A helix with alanines on its exposed face poses a particular problem for recognition. Methyl groups offer no charge and no hydrogen bond, so a partner must work with shallow nonpolar relief, the backbone and whatever longer side chains stand nearby. The site considered here, on a DUF4286 domain-containing protein from Xanthomonadaceae, includes such a helix, bearing an arginine and a glutamate, along with a neighboring loop and strand.

The target sequence is: MSAHCAGGVVYEVTLDLDGAIADEYLQWLRAHIAEICALPGFLGADLHETLEPSAPDGRIGLCVQYRLRDRAALEDYLREHAPRLRADGMARFGGRFNASRRVLRTLPR

The binder is a nanobody, which starts as: QLQLVESGGGLVQAGGSMRLSCAASRNIADDLVGWHRQAPGKQRELVAKINKGTPSYADSVKGRFTISRDNTKNTVYLQMNSLKVEDTAVYYCAAIAVESFRIYWGQGTQVTVSS

Modelled complex:
Amino acid sequence: MSAHCAGGVVYEVTLDLDGAIADEYLQWLRAHIAEICALPGFLGADLHETLEPSAPDGRIGLCVQYRLRDRAALEDYLREHAPRLRADGMARFGGRFNASRRVLRTLPR
Amino acid sequence: QLQLVESGGGLVQAGGSMRLSCAASRNIADDLVGWHRQAPGKQRELVAKINKGTPSYADSVKGRFTISRDNTKNTVYLQMNSLKVEDTAVYYCAAIAVESFRIYWGQGTQVTVSS
């Protein structure tokens, strides 16, 4: 059975990182994602390795999809929490990763 | 399947101490475990977390609160000292499996700090 969450939003973060830090980054990233998922409005997340397009030699691609209740919850996160949480990653791994983001709405079935 | 049951809340005078317990239905040594609180009209906020053996605290409680765990009892504690009226809230235990990001919440326990 699939529970359909009408009006839900996916916040997708695509990451490109130096392969030399991959193990350390992934350990940090899993705890980071878990902390975010405990914030109001978050329903969960999925973490993926990007297979296509394939990463250049020496790089690793990852993709995190956070599920949120609605767009307002994402806007609250971006205003109240994201600056601190983004700064954490930057302080630890700045120069060794890049991030890009998009926002998706889950369509009704 | 993980059930979390908080206990230890109640009424306490400012300056007092209280210990909250969060009993888990399975071993949670590898989970990210945290205490959150929600005061009336406010969003829930993280108070303390423990990842493996490493604790971390919100600035508002540093030096006053201590998170710890007893893996033989599958229990995580929050020791709260030097309590202030602004610590009044419902306190929730949460555990997150870091491999799947599934979060489990307890039902909450009320802490009321009176002046």

Residues are numbered sequentially along each chain, not by an antibody scheme. All structures and rankings here are computed, and none rests on a measured affinity.

In the starting model, binder L32 in CDR1 lies against target A34 and E35, and K49 in CDR2 forms a salt bridge with that glutamate. In CDR3, I96 touches target A34, E99 pairs with target R30, I103 meets target A38, and F101 spans target R30, I33, A45 and L47. Each variant edits the incumbent, the best binder design so far, and is compared with it.

The variant I96Y is predicted to bind more weakly than the starting design. Binder I96 rests on target A34, whereas the tyrosine variant cannot be placed with confidence, leaving no new contacts to interpret. A long, rigid phenol may need more room than this position allows.

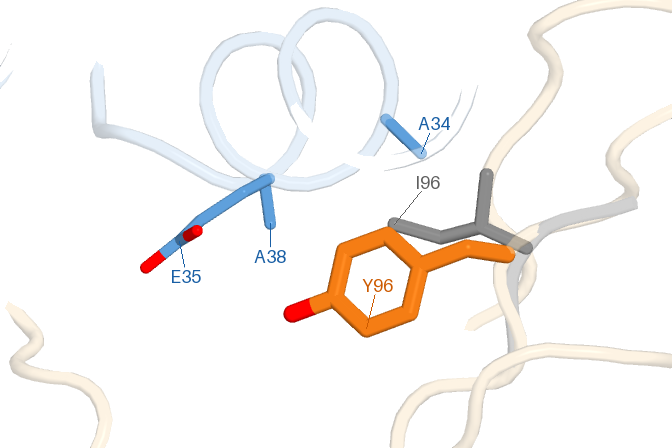
I96Y is laid onto the earlier design's pose near target A34, E35 and A38, with the old side chain gray, the new one orange and target residues blue. In every panel, a dashed line is a polar contact in that particular model; only those that persist from model to model count as bonds in the text.

F101W ranks worse, and the starting design remains the incumbent. The binder's phenylalanine reaches from R30 and I33 on the target helix to A45 and L47 on the strand. Tryptophan yields no reliable model, which suggests that aromatic character alone is insufficient where these two elements meet.

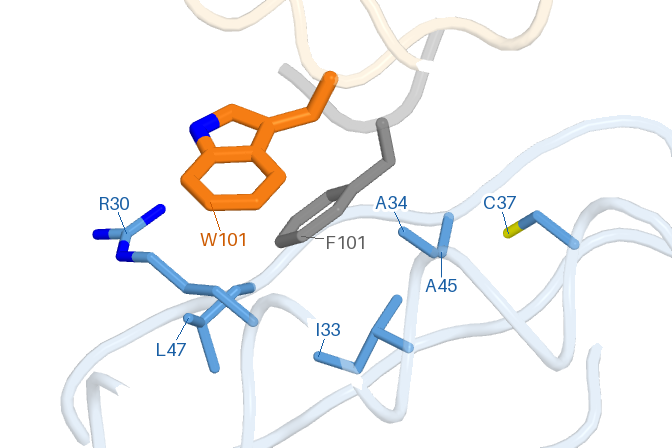
F101W is superimposed on the earlier design's pose, among target R30, I33, A45 and L47.

With I96V, predicted affinity increases, and this variant becomes the incumbent. Valine keeps the contact with target A34 and adds A38, one helical turn along. Elsewhere, binder N51 gains a hydrogen bond to the backbone of target A31, while binder E99 loses its backbone hydrogen bond to target R30 and binder F101 leaves target L47. Removing one carbon plausibly lets the nanobody settle differently against the helix.

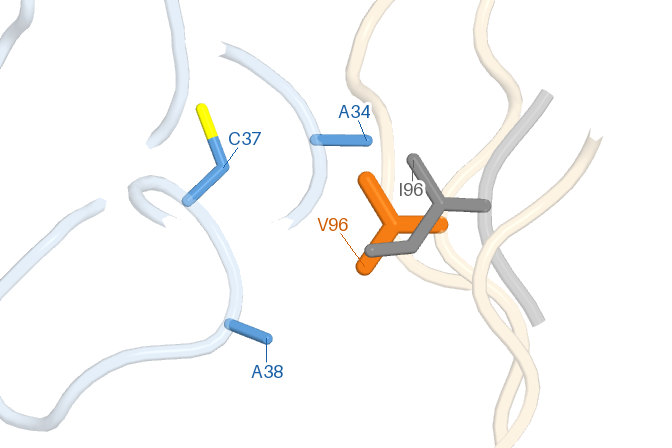
I96V is shown beside target A34, C37 and A38.

F101I is strongly disfavored by the calculation. In the incumbent, the ring lies against target R30, I33 and A45; with isoleucine, the complex has no dependable arrangement. Isoleucine is also hydrophobic, but it branches near the backbone and probably lacks the reach and flat face needed here.

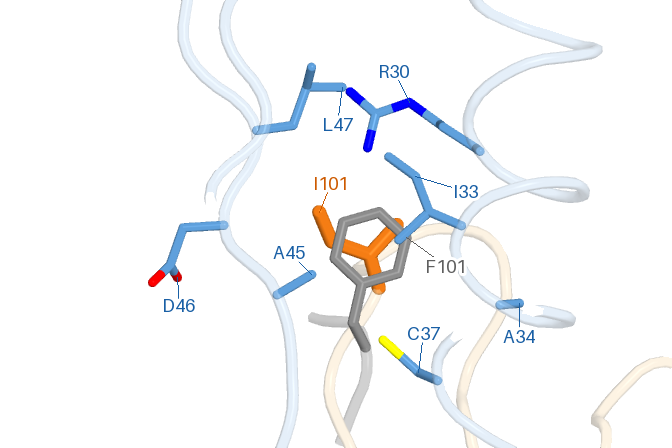
F101I appears with target residues including R30, I33, A45 and L47.

V98F is predicted to bind more tightly and is carried forward alongside I96V. Binder V98 both touches target R30 and hydrogen-bonds to it through its own backbone. Phenylalanine keeps the packing, while the backbone hydrogen bond passes to binder E99, and binder I103 gains contact with target L43. A ring may suit arginine because that side chain offers a hydrocarbon stem and a flat, cationic end.

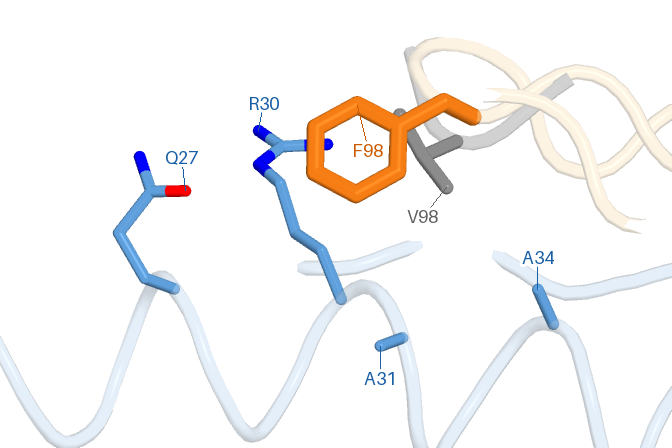
V98F is drawn next to target Q27, R30, A31 and A34.

For S100T+F101M, predicted affinity decreases sharply. Binder S100 only grazes target A45, while F101 engages target R30, I33 and A45, and the variant's placement is uncertain. Exchanging a rigid ring for a flexible thioether seems the likelier cost, but the added methyl group of threonine cannot be cleared of blame.

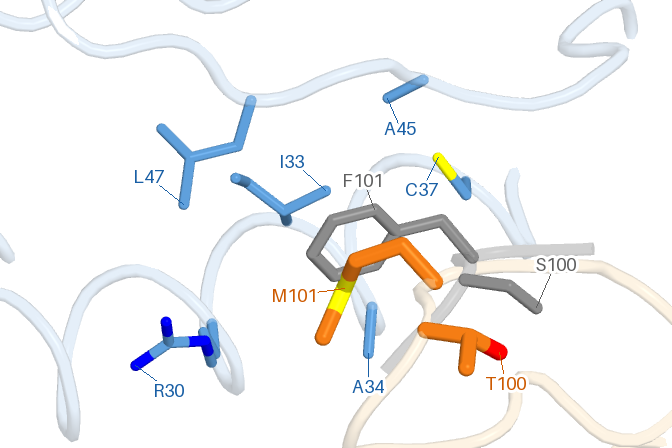
S100T+F101M is shown with target R30, I33, A34 and A45.

K52Q ranks better and joins the incumbent. The binder's lysine makes only glancing contact with target A31, whereas glutamine packs against it. A neutral amide may be easier to hold beside a methyl group than a charged amine, which prefers to remain surrounded by water.

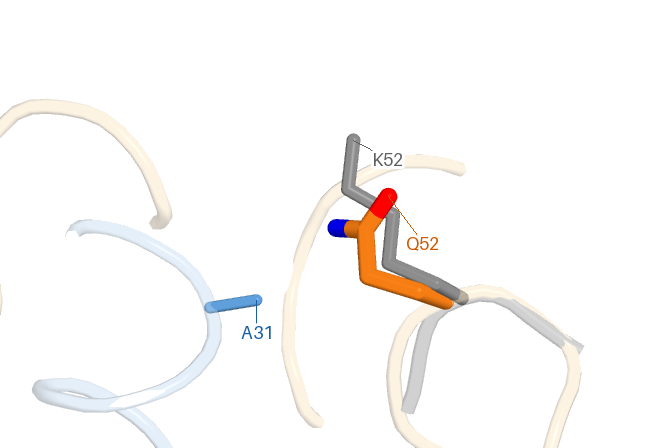
K52Q is seen beside target A31.

L32K is predicted to bind much more weakly. In the incumbent, binder L32 covers target A34, E35 and A38. Lysine could in principle pair with the glutamate, but no trustworthy pose emerges. One reading is that a charge over the alanines costs more in lost hydration than any pairing can repay.

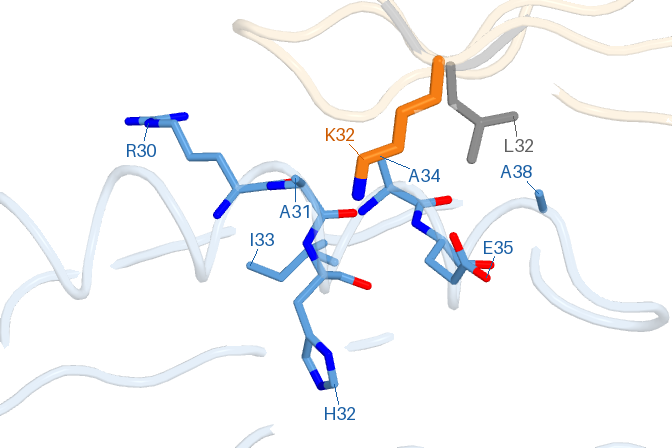
L32K is overlaid on the earlier design's pose, near target A31, A34, E35 and A38.

The calculation strongly disfavors N51Y+E99Y. Binder N51 hydrogen-bonds to target E35 and to the backbone of A31, while binder E99 holds target R30 by a salt bridge and a backbone hydrogen bond. The variant has no well-defined binding mode. Tyrosines remove both the compact amide and the negative charge, and either loss, or the added bulk, could be responsible.

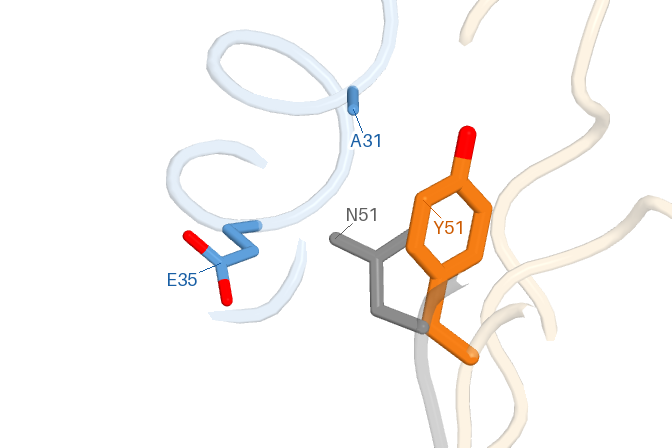
The N51Y edit is shown with target A31 and E35.

Predicted affinity increases with L32N+N51F, and both edits are kept. At binder position 32, leucine's packing gives way to a hydrogen bond from asparagine to the backbone of target A34. Position 51 makes the opposite exchange, surrendering its hydrogen bonds to lay a ring over target A31, A34 and E35. Binder F98 and F101 also gain contact with target A34, and binder I103 with target F42, although binder K49 no longer packs against target E35, nor binder Q52 against target A31. The polar and nonpolar roles appear to trade places, and neither edit can be credited alone.

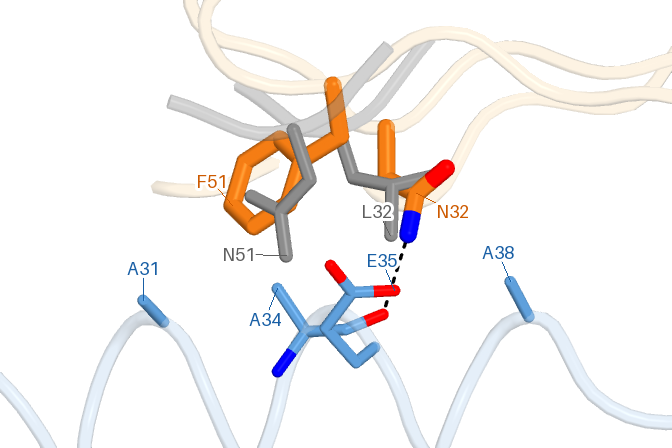
L32N+N51F is drawn with target A31, A34, E35 and A38.

F51W ranks far worse than this new incumbent. Phenylalanine covers target A31, A34 and E35, but the tryptophan variant finds no convincing position. The fused rings may be too wide to lie on the helix without disturbing neighboring contacts.

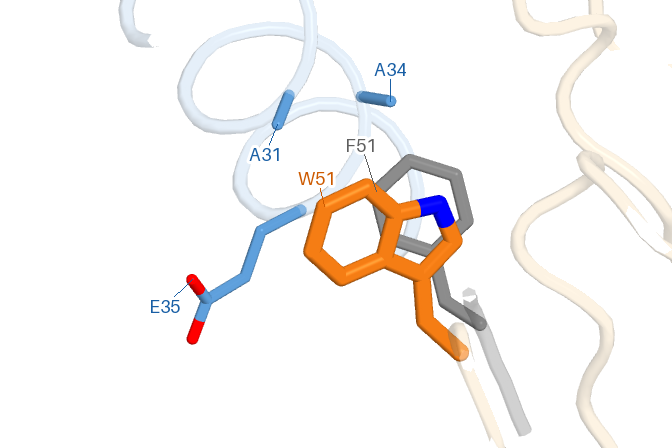
F51W appears alongside target A31, A34 and E35.

N32I+F98W brings a large decrease in predicted affinity. The isoleucine side chain cannot reproduce the hydrogen bond from binder N32 to the backbone of target A34, and tryptophan enlarges a ring that already rests on target R30, A31 and A34. The resulting model is unreliable, and the effects of lost polarity and added size cannot be separated.

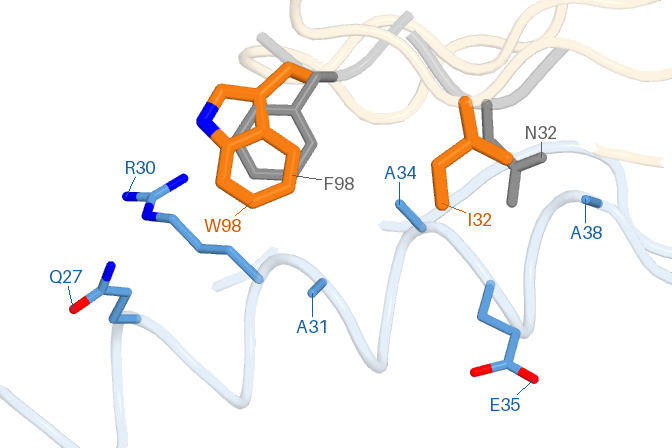
N32I+F98W is shown among target R30, A31, A34, E35 and A38.

F98N is predicted to bind far more weakly. The incumbent's ring spreads across target R30, A31 and A34, while the asparagine variant cannot be positioned reliably. A small polar amide presumably covers this patch poorly and is more costly to remove from water.

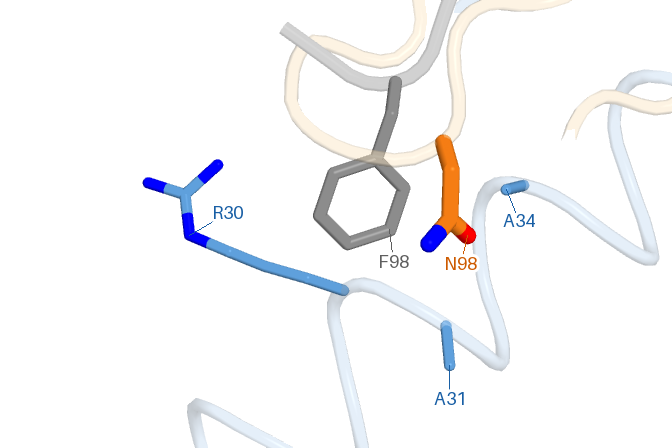
F98N is pictured with target R30, A31 and A34.

Q52R+F101Y is heavily disfavored. Arginine, like the glutamine it replaces, scarcely brushes target A31. Tyrosine retains the contacts with target I33, A34 and A45, but exchanges packing against target R30 for a hydrogen bond to its backbone. These modest changes do not readily explain so large a loss. Burial of the hydroxyl or the added positive charge might contribute; in either case, a new hydrogen bond does not guarantee a better ranking.

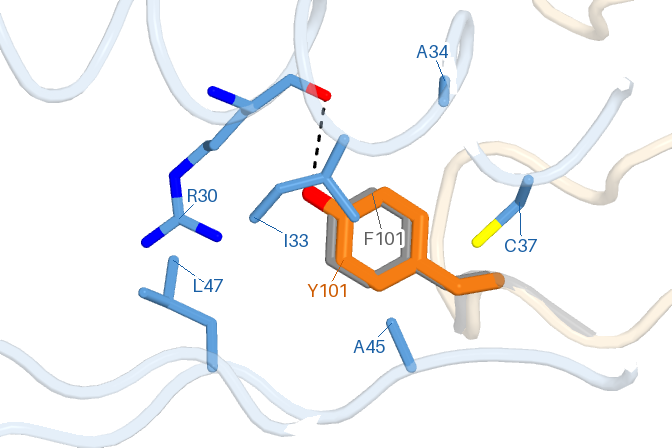
The F101Y edit is drawn among target R30, I33, A34 and A45.

With F51H, predicted affinity falls steeply. Of phenylalanine's contacts with target A31, A34 and E35, histidine keeps only A31, and binder F98 also loses touch with target A34. The smaller, more polar ring seems to cover too little of the helix, with consequences that extend into CDR3.

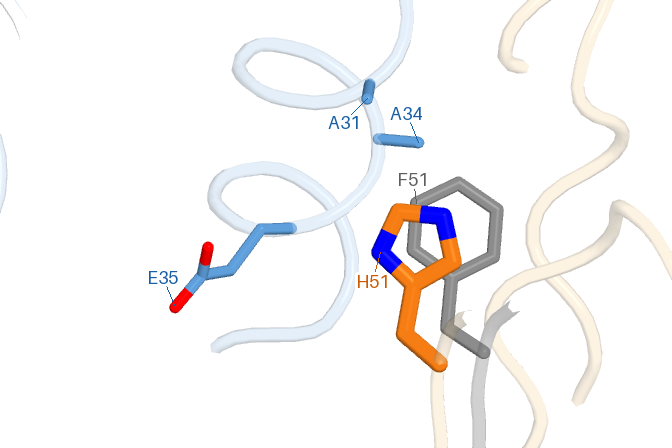
F51H is shown next to target A31, A34 and E35.

F98D ranks much worse. Aspartate might be expected to attract target R30, but it removes the ring that covers that residue together with A31 and A34, and no credible pose results. As with asparagine, the inference is that this binder position needs nonpolar surface, for which a complementary charge is no substitute.

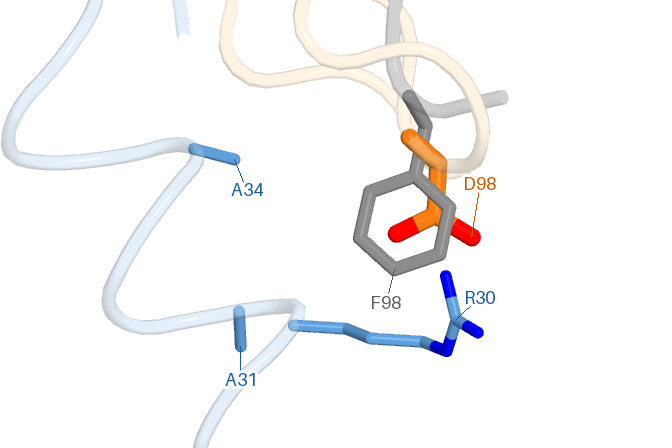
F98D is seen with target R30, A31 and A34.

F51V+I103Y is predicted to bind much more weakly. Binder F51 lies on target A31, A34 and E35, while binder I103 fits against target C37, F42, L43 and G44. The variant's geometry is unresolved. Valine may leave a gap and tyrosine may crowd its surroundings, but the pair does not reveal which matters more.

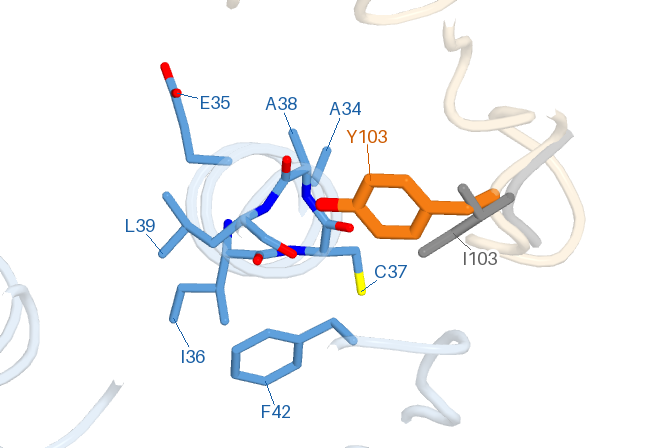
The I103Y edit is placed on the earlier design's pose, near target C37, A38, L39 and F42.

The best design overall carries L32N+N51F+K52Q+I96V+V98F. It ranks far better than the start, and its interface is predicted with confidence.

Its sequence is: QLQLVESGGGLVQAGGSMRLSCAASRNIADDNVGWHRQAPGKQRELVAKIFQGTPSYADSVKGRFTISRDNTKNTVYLQMNSLKVEDTAVYYCAAVAFESFRIYWGQGTQVTVSS

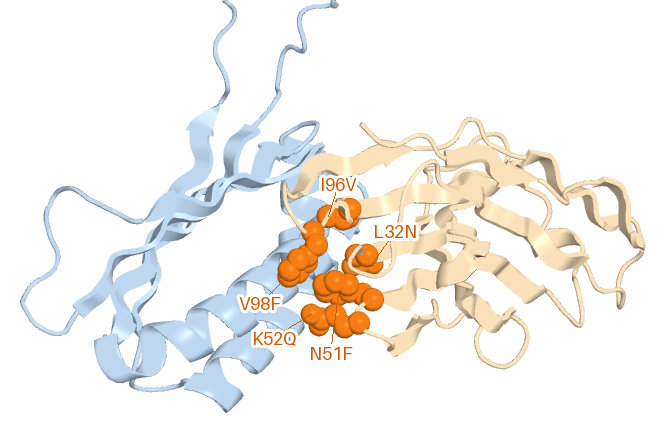
The whole final complex shows the target in pale blue and the binder in pale orange, with side chains that differ from the start as orange spheres.

Against this target, the predictions favor closely fitted nonpolar side chains gathered around A34 of the helix. Binder F51 covers the side toward target E35, binder F98 the side toward target R30, and binder F101 bridges the helix and target A45 on the strand. Binder position 96 does best with a compact valine, lying against target A34, C37 and A38. Binder I103 extends the interface over target C37, F42, L43 and G44, and framework L46 of the binder meets target P40.

The favored polar contacts are specific: binder K49 forms a salt bridge with target E35, and binder N32, in company with F51, hydrogen-bonds to the backbone of target A34. Glutamine is preferred to lysine at binder position 52, although it makes little contact in the final model. The predictions argue against tryptophan at binder positions 51 and 101, histidine at 51, isoleucine at 101, tyrosine at 96, small polar or acidic groups at 98, and lysine at 32. What they favor is phenylalanine at 51, 98 and 101 and a small aliphatic residue at 96, with no nonpolar contact given up merely because an opposite charge lies nearby.